Shaping a small binder for the ribonuclease P protein

The surface this binder covers is rich in lysine and arginine. It runs from a helix near the start of the target chain, across strands bearing exposed isoleucines, to a loop and the helix that follows it. The target is the protein component of ribonuclease P from the Microgenomates group, and the binder is an 86-residue miniprotein. All structures and outcomes here are computed predictions, unverified by experiment.

Target sequence: MLPSDRTLKATEYDKVKKLGKVYQSNSFQLLINDRKDKNLTKFGFIISNNVDKLAVHRNRVKRAMRESARQTMFSIPNGMDMIFIAKQNIVKMTTDEIMKEMKEYLLNTRFN

Starting binder: NLSVELTPEEKAIMAKAVDEYPDELDIFRVKGNKLVVEDDFGNPVSKEDLKLQAEYYRKVMIKNFGADSPETKIFFKLLDELLAQQ

Predicted starting complex, target first:
Amino acid sequence: MLPSDRTLKATEYDKVKKLGKVYQSNSFQLLINDRKDKNLTKFGFIISNNVDKLAVHRNRVKRAMRESARQTMFSIPNGMDMIFIAKQNIVKMTTDEIMKEMKEYLLNTRFN
Amino acid sequence: NLSVELTPEEKAIMAKAVDEYPDELDIFRVKGNKLVVEDDFGNPVSKEDLKLQAEYYRKVMIKNFGADSPETKIFFKLLDELLAQQ
């Protein structure tokens, strides 16, 4: 489970959505706001109701993404707010496929 | 978009709840004095879709706040009001 001090609150999402630098992966878009501080990097996740109308399906995707963030968080520099936005194709992916893509992306991408 | 008016007490309680569990209360927003049903992009959620999801969101509230909490009781009342709209 992702710790609470690593989890964006809903009120923190709008700044990241408006100001964040955009990165692309196959099944998700990643928005990153560099806070320019030394505090822990925090994570947020958006799966639109248009991606899947059933909350149980969206929740599986969110759990996979949260666990991937938890497994990689100590390898990611501090000072950022990160939001993962699901693309349509993510709902057809297995949990293991989602986690593999996300972990590889986070460990191999240089964040400016 | 589906919405319901909030008393000041309901607004305070629901604003805190949706702020703390954005991944699980993912279609509920506190906007002004209303609880609004929409996703993060403003896309509407129909009453039919909300009806399909209602039991999931009731379970979310019980899990996170307990069945007897003011948060759960208020949310259940507001959800019933949203589902009762034409």

At the outset, binder Asp23 and Asp26 form salt bridges with the target, Phe41 rests on its isoleucines, and Gln53, Tyr56 and Tyr57 gather around target Ala55. Every change below is to the binder. Each variant is built on and compared with the reference, meaning the best design so far.

What does Asp40→Gln do in the loop facing the target's strands?

Result: Predicted affinity rises sharply, and this variant becomes the reference. Both residues make a backbone hydrogen bond to target Lys17 and lie against target Ile46, so these contacts do not explain the gain. Elsewhere, binder Arg29 approaches the like-charged target Lys17 and binder Asp23 stops packing against target Lys62, neither an obvious benefit.

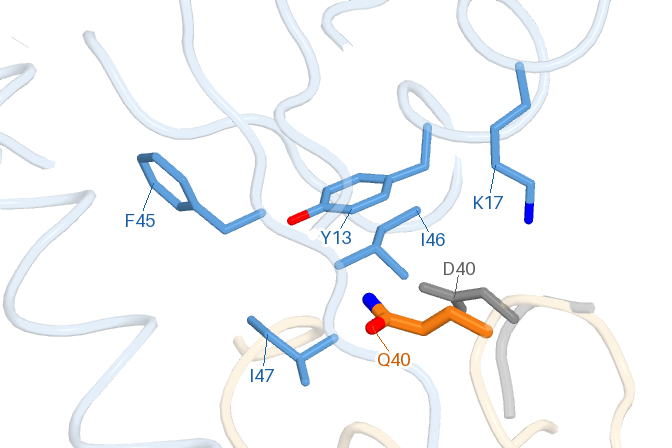
Asp40→Gln, with the old side chain in gray, the new one in orange, and target residues including Lys17 and Ile46 in blue. These views use one predicted model apiece and draw its polar contacts as dashes; the discussion ignores those that don't recur across predictions.

How does the longer acid of Asp26→Glu fare?

Result: It is a much poorer predicted binder. Glutamate keeps this loop position's salt bridges to target Arg58 and Lys62. Charge alone is apparently not enough, and the extra methylene may make the same pairing harder to accommodate.

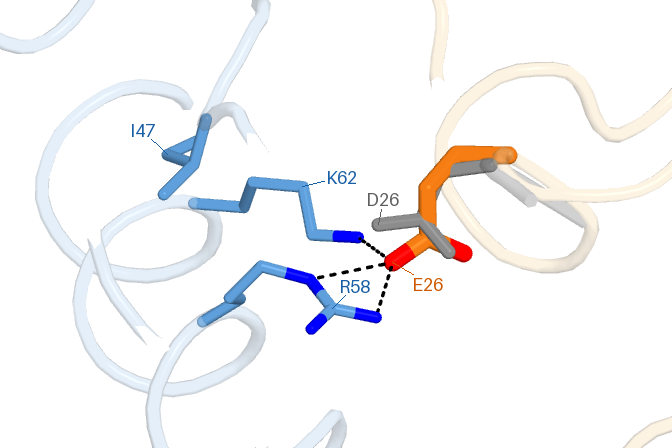
Asp26→Glu beside target Ile47, Arg58 and Lys62.

What comes of Asp19→Glu/Gln40→Glu/Phe41→Met?

Result: Predicted affinity falls steeply, and no reliable bound arrangement emerges. In the reference, Asp19 in the binder's first helix hydrogen-bonds to target Ala10 and Thr11, while positions 40 and 41 cover target Ile46. This variant cannot show which change is responsible.

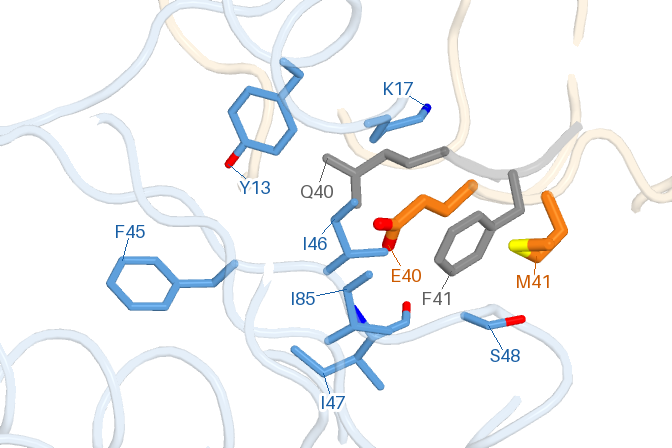
Gln40→Glu/Phe41→Met, overlaid on the earlier pose, near target Lys17, Ile46 and Ile85.

What happens with Asp39→Thr?

Result: The change is predicted to impair binding severely, leaving the binder's placement uncertain. The loop aspartate hydrogen-bonds to target Ser48 and the backbone of target Asn49, a job that neutral, branched threonine may be unable to take over.

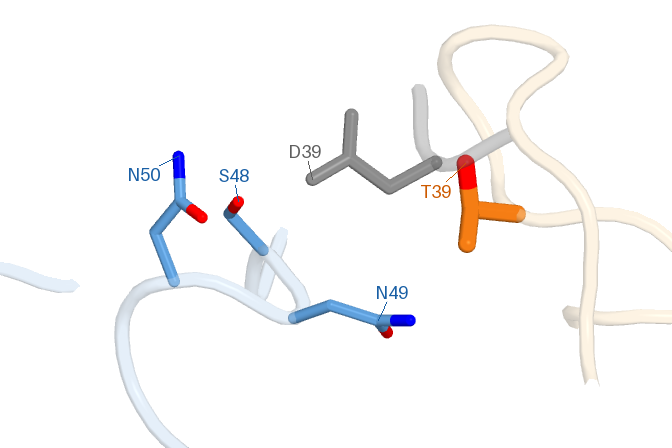
Asp39→Thr beside target Ser48, Asn49 and Asn50.

How does Pro22→Met/Phe41→Tyr/Tyr56→Gln compare?

Result: The modelled interface deteriorates. Met22 keeps target Ala10 and Tyr13 but loses Lys9. Tyr41 stays on the isoleucines, exchanging contact with target Ser48 for a backbone hydrogen bond to target Lys17. Gln56 bonds to the backbone of target Val56 but leaves target Asn59. Binder Asp19 also loses part of its hydrogen bonding, and no single change can be blamed.

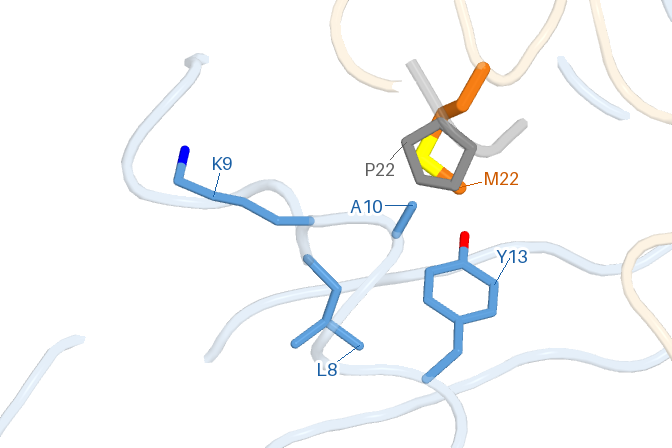
Pro22→Met near target Lys9, Ala10 and Tyr13.

What does Tyr56→Arg do in the binder's second helix?

Result: Predicted affinity drops a long way, with no dependable model of the complex. Tyrosine lies across target Ala55, Val56 and Asn59. Arginine removes that ring and brings positive charge to an already basic surface, and both probably count against it.

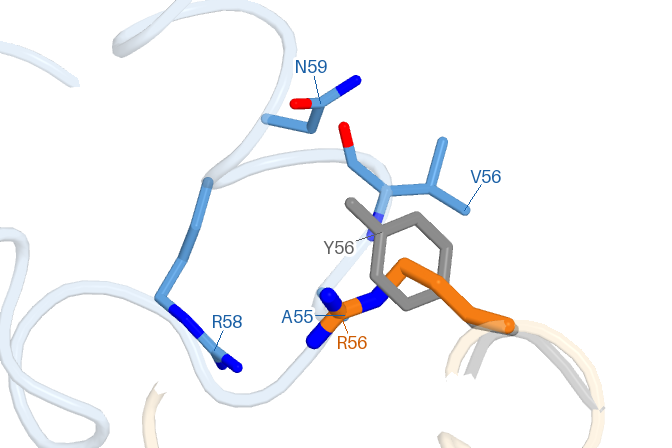
Tyr56→Arg, overlaid on the earlier pose, near target Ala55, Val56, Arg58 and Asn59.

What about Ile27→Lys?

Result: This is a far poorer predicted binder, and it cannot be placed with confidence. The loop isoleucine only grazes target Asn49 and Arg58. Lysine might be repelled by that arginine, or might unsettle the loop that carries binder Asp26.

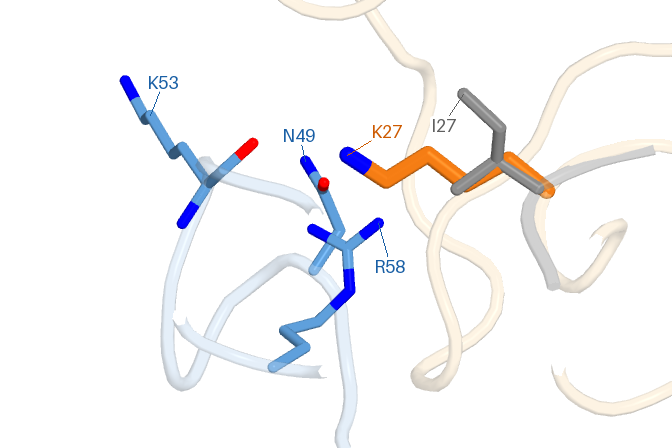
Ile27→Lys, overlaid on the earlier pose, near target Asn49, Lys53 and Arg58.

How does the interface respond to Asp39→Glu?

Result: The modelled interface deteriorates badly. Glutamate retains the hydrogen bonds to target Ser48 and Asn49, although binder Asp19 loses its backbone-to-backbone bond with target Ala10 and its packing against target Thr11. The local contacts offer no explanation; perhaps the longer side chain shifts how the binder sits.

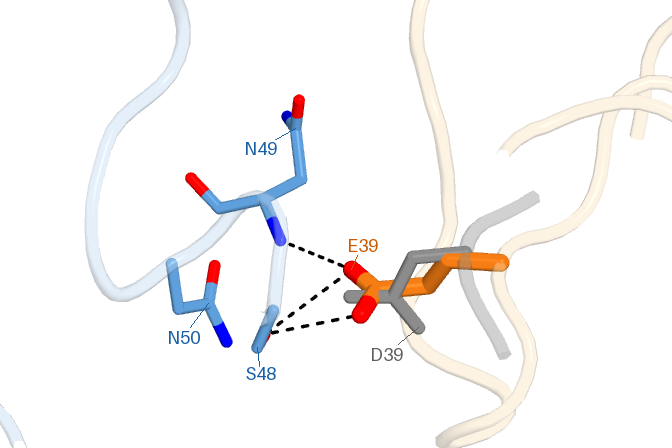
Asp39→Glu beside target Ser48, Asn49 and Asn50.

What follows from Tyr56→Glu?

Result: Predicted affinity falls. Glutamate still touches target Ala55 and Val56, and it hydrogen-bonds to target Asn59 where tyrosine packed against it. Despite the positive charge nearby, this spot seems to prefer a broad ring to an acid.

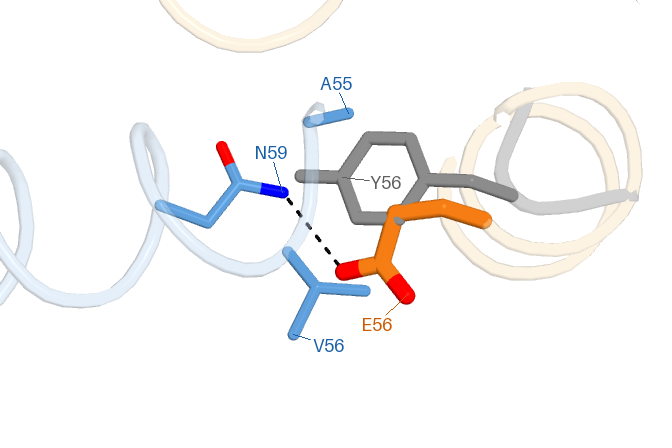
Tyr56→Glu beside target Ala55, Val56 and Asn59.

What happens when Pro22→Gly removes a loop side chain?

Result: Predicted binding is about the same, and the reference stays. Proline contacts target Lys9, Ala10 and Tyr13, whereas glycine merely brushes Ala10. Either that packing matters little, or a new hydrogen bond from binder Gln40 to the backbone of target Phe45 offsets its loss.

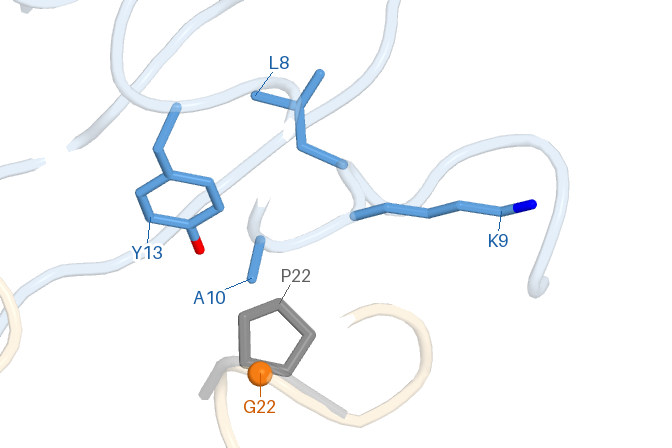
Pro22→Gly near target Lys9, Ala10 and Tyr13.

How does Asp26→Gln fare?

Result: It is predicted to impair binding greatly, and no trustworthy pose is found. A neutral amide cannot form aspartate's salt bridges with target Arg58 and Lys62, and glutamine also shares the extra length of glutamate.

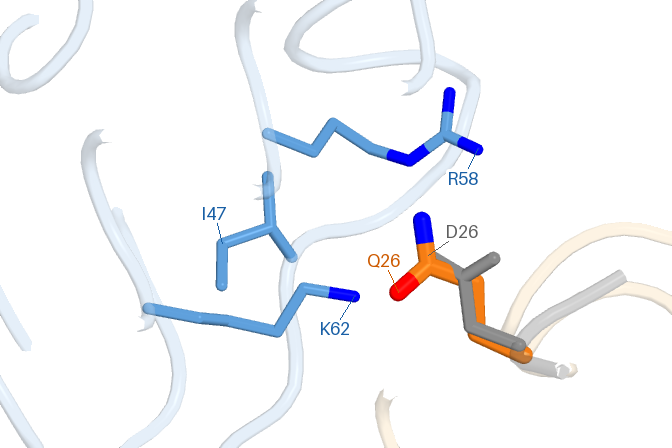
Asp26→Gln, overlaid on the earlier pose, near target Arg58 and Lys62.

What does Phe41→Met do on its own?

Result: The modelled interface improves, and Met41 joins Gln40 in the reference. Methionine stays on target Ile46 and Ile85 but leaves target Ser48, against which binder Asp39 now packs. Binder Gln40 gains a hydrogen bond to the backbone of target Phe45. A flexible hydrophobic chain may let the loop settle more comfortably. The earlier loss with Met41 therefore probably involves the accompanying Glu19, Glu40 or both.

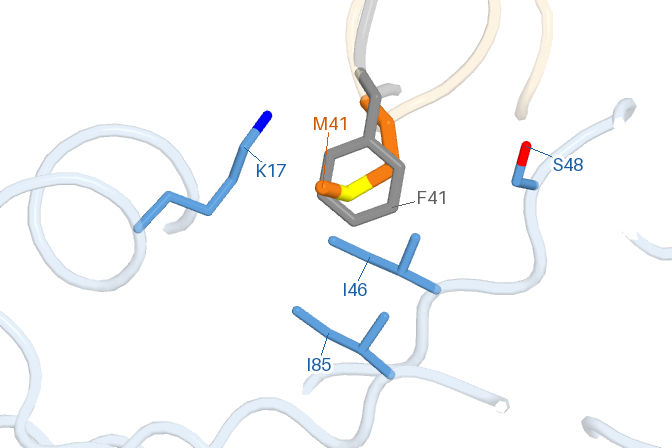
Phe41→Met beside target Ile46, Ser48 and Ile85.

What is the effect of Gln53→Lys in the second helix?

Result: Predicted affinity plunges, and the binder has no well-defined position. Glutamine hydrogen-bonds to target Asn49 and Arg58 and to the target backbone at Lys53 and Ala55. Lysine's charged tip cannot accept hydrogen bonds and would probably be repelled by the arginine.

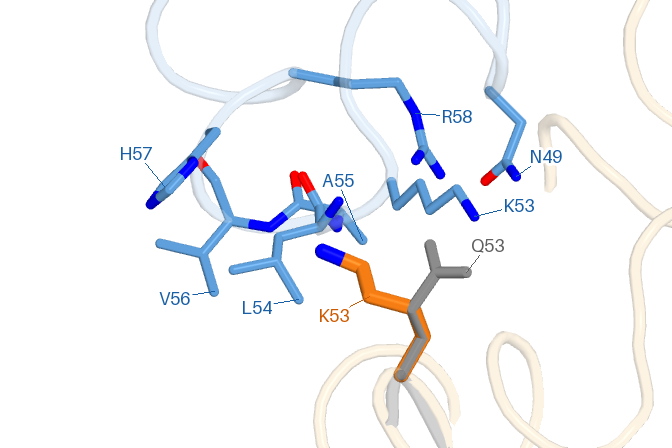
Gln53→Lys, overlaid on the earlier pose, near target Asn49, Lys53, Ala55 and Arg58.

What happens when Tyr56→Phe removes a hydroxyl?

Result: Predicted affinity holds roughly steady, and tyrosine is kept. Phenylalanine covers target Ala55, Val56 and Asn59, but lacks the hydrogen bond to Asn59 seen in the current reference. This suggests that the ring does the useful work.

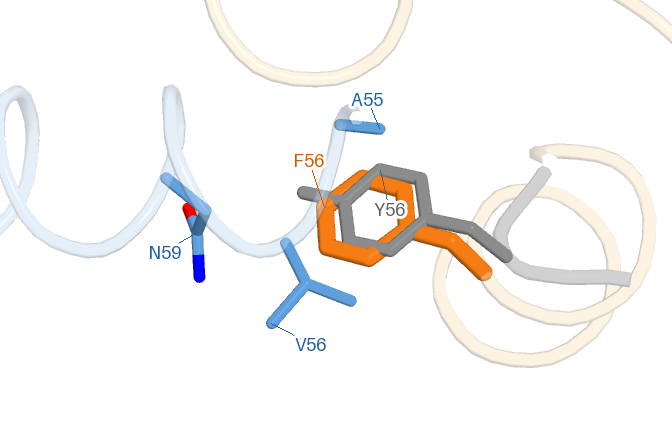
Tyr56→Phe beside target Ala55, Val56 and Asn59.

How does Pro22→Val compare?

Result: The modelled interface is essentially unchanged, so the reference stands. Valine, similarly small and nonpolar, meets target Lys9, Ala10 and Tyr13 just as proline does.

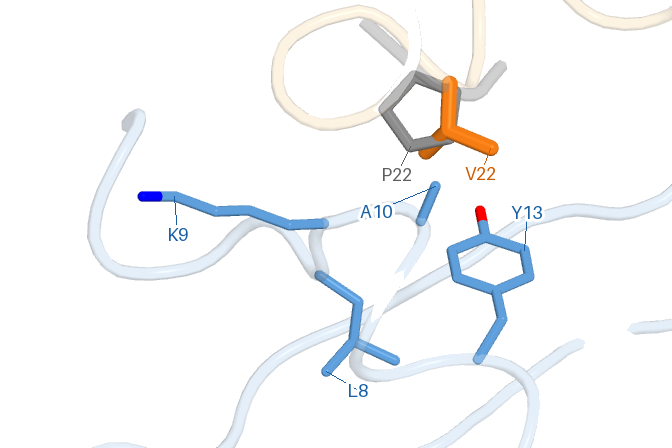
Pro22→Val near target Lys9, Ala10 and Tyr13.

What comes of Pro22→Val/Met41→Leu/Gln53→Asn?

Result: This is a better predicted binder, and all three changes enter the reference. Val22 touches target Ala10 and Tyr13 but not Lys9, and Leu41 keeps both target isoleucines. The shorter Asn53 gives up hydrogen bonds to target Asn49 and Arg58, while retaining those to the target backbone and its packing against target Leu54 and Ala55. Valine alone makes little difference, which hints at the other two changes, but neither is isolated.

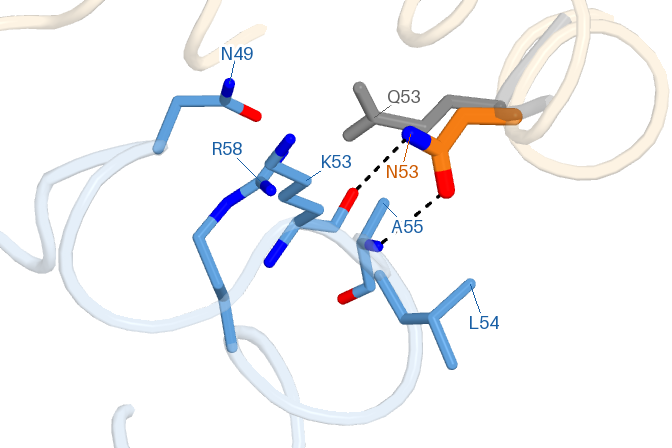
Gln53→Asn among target Asn49, Lys53, Leu54, Ala55 and Arg58.

What does Val18→Tyr do in the first helix?

Result: Predicted binding hardly moves, and the change is not carried forward. Tyrosine rests against target Ala10, which valine scarcely reaches. Losses elsewhere may cancel this: binder Asp19 no longer packs against target Thr11, and binder Asp23 and Gln40 each give up an interaction with target Lys62.

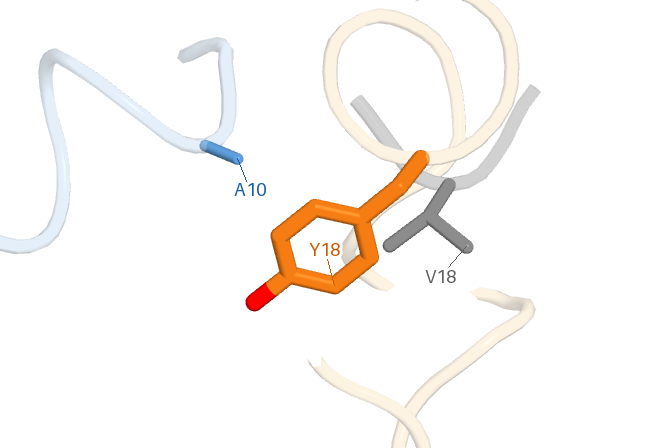
Val18→Tyr beside target Ala10.

How does Asp26→Ser/Leu52→Ser/Tyr56→Arg fare?

Result: Predicted affinity falls heavily. Ser26 offers only a hydrogen bond to target Lys62 in place of the salt bridges, Ser52 loses leucine's contact with target Leu54, and Arg56 just skims target Asn59. Arg56 is already very damaging alone, so the cost of the serines is unknown.

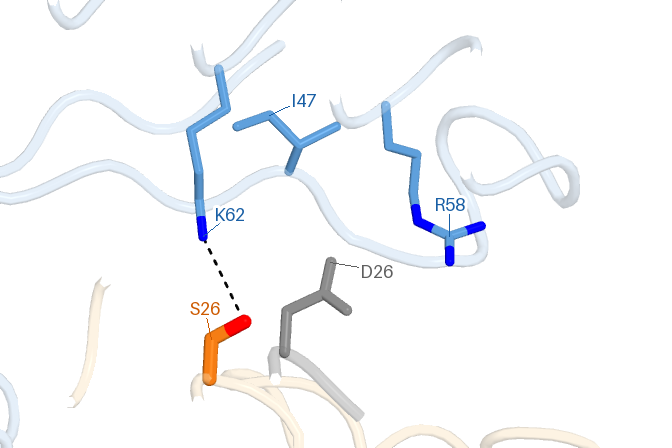
Asp26→Ser beside target Ile47, Arg58 and Lys62.

The best design overall carries Pro22→Val/Asp40→Gln/Phe41→Leu/Gln53→Asn. It is a far better predicted binder than the starting design, with a confidently modelled interface.

Final binder: NLSVELTPEEKAIMAKAVDEYVDELDIFRVKGNKLVVEDQLGNPVSKEDLKLNAEYYRKVMIKNFGADSPETKIFFKLLDELLAQQ

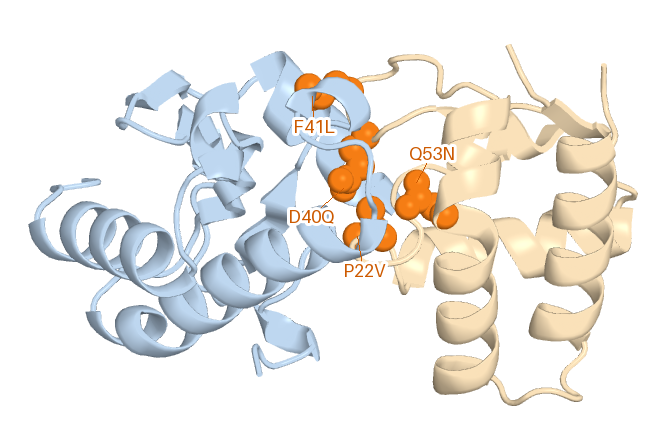
The final complex, with the target in pale blue, the binder in pale orange, and side chains that differ from the start as orange spheres.

Against this target, the predictions favor short acids at two binder positions: Asp26, paired with target Arg58 and Lys62, and Asp39, bonded to target Ser48 and Asn49. Acid is not favored everywhere, since glutamine does far better than aspartate at position 40. The models also favor methionine or leucine at 41 over target Ile46 and Ile85, a neutral amide at 53 to bond with the target backbone, and an aromatic ring at 56 across target Ala55, Val56 and Asn59. Binder positions 18 and 22 appear more forgiving.

The changes to avoid, on these predictions, are lengthening or neutralizing binder Asp26 or Asp39, replacing the ring at 56 with a flexible polar chain, and placing positive charge at 27, 53 or 56, close to the target's own basic residues.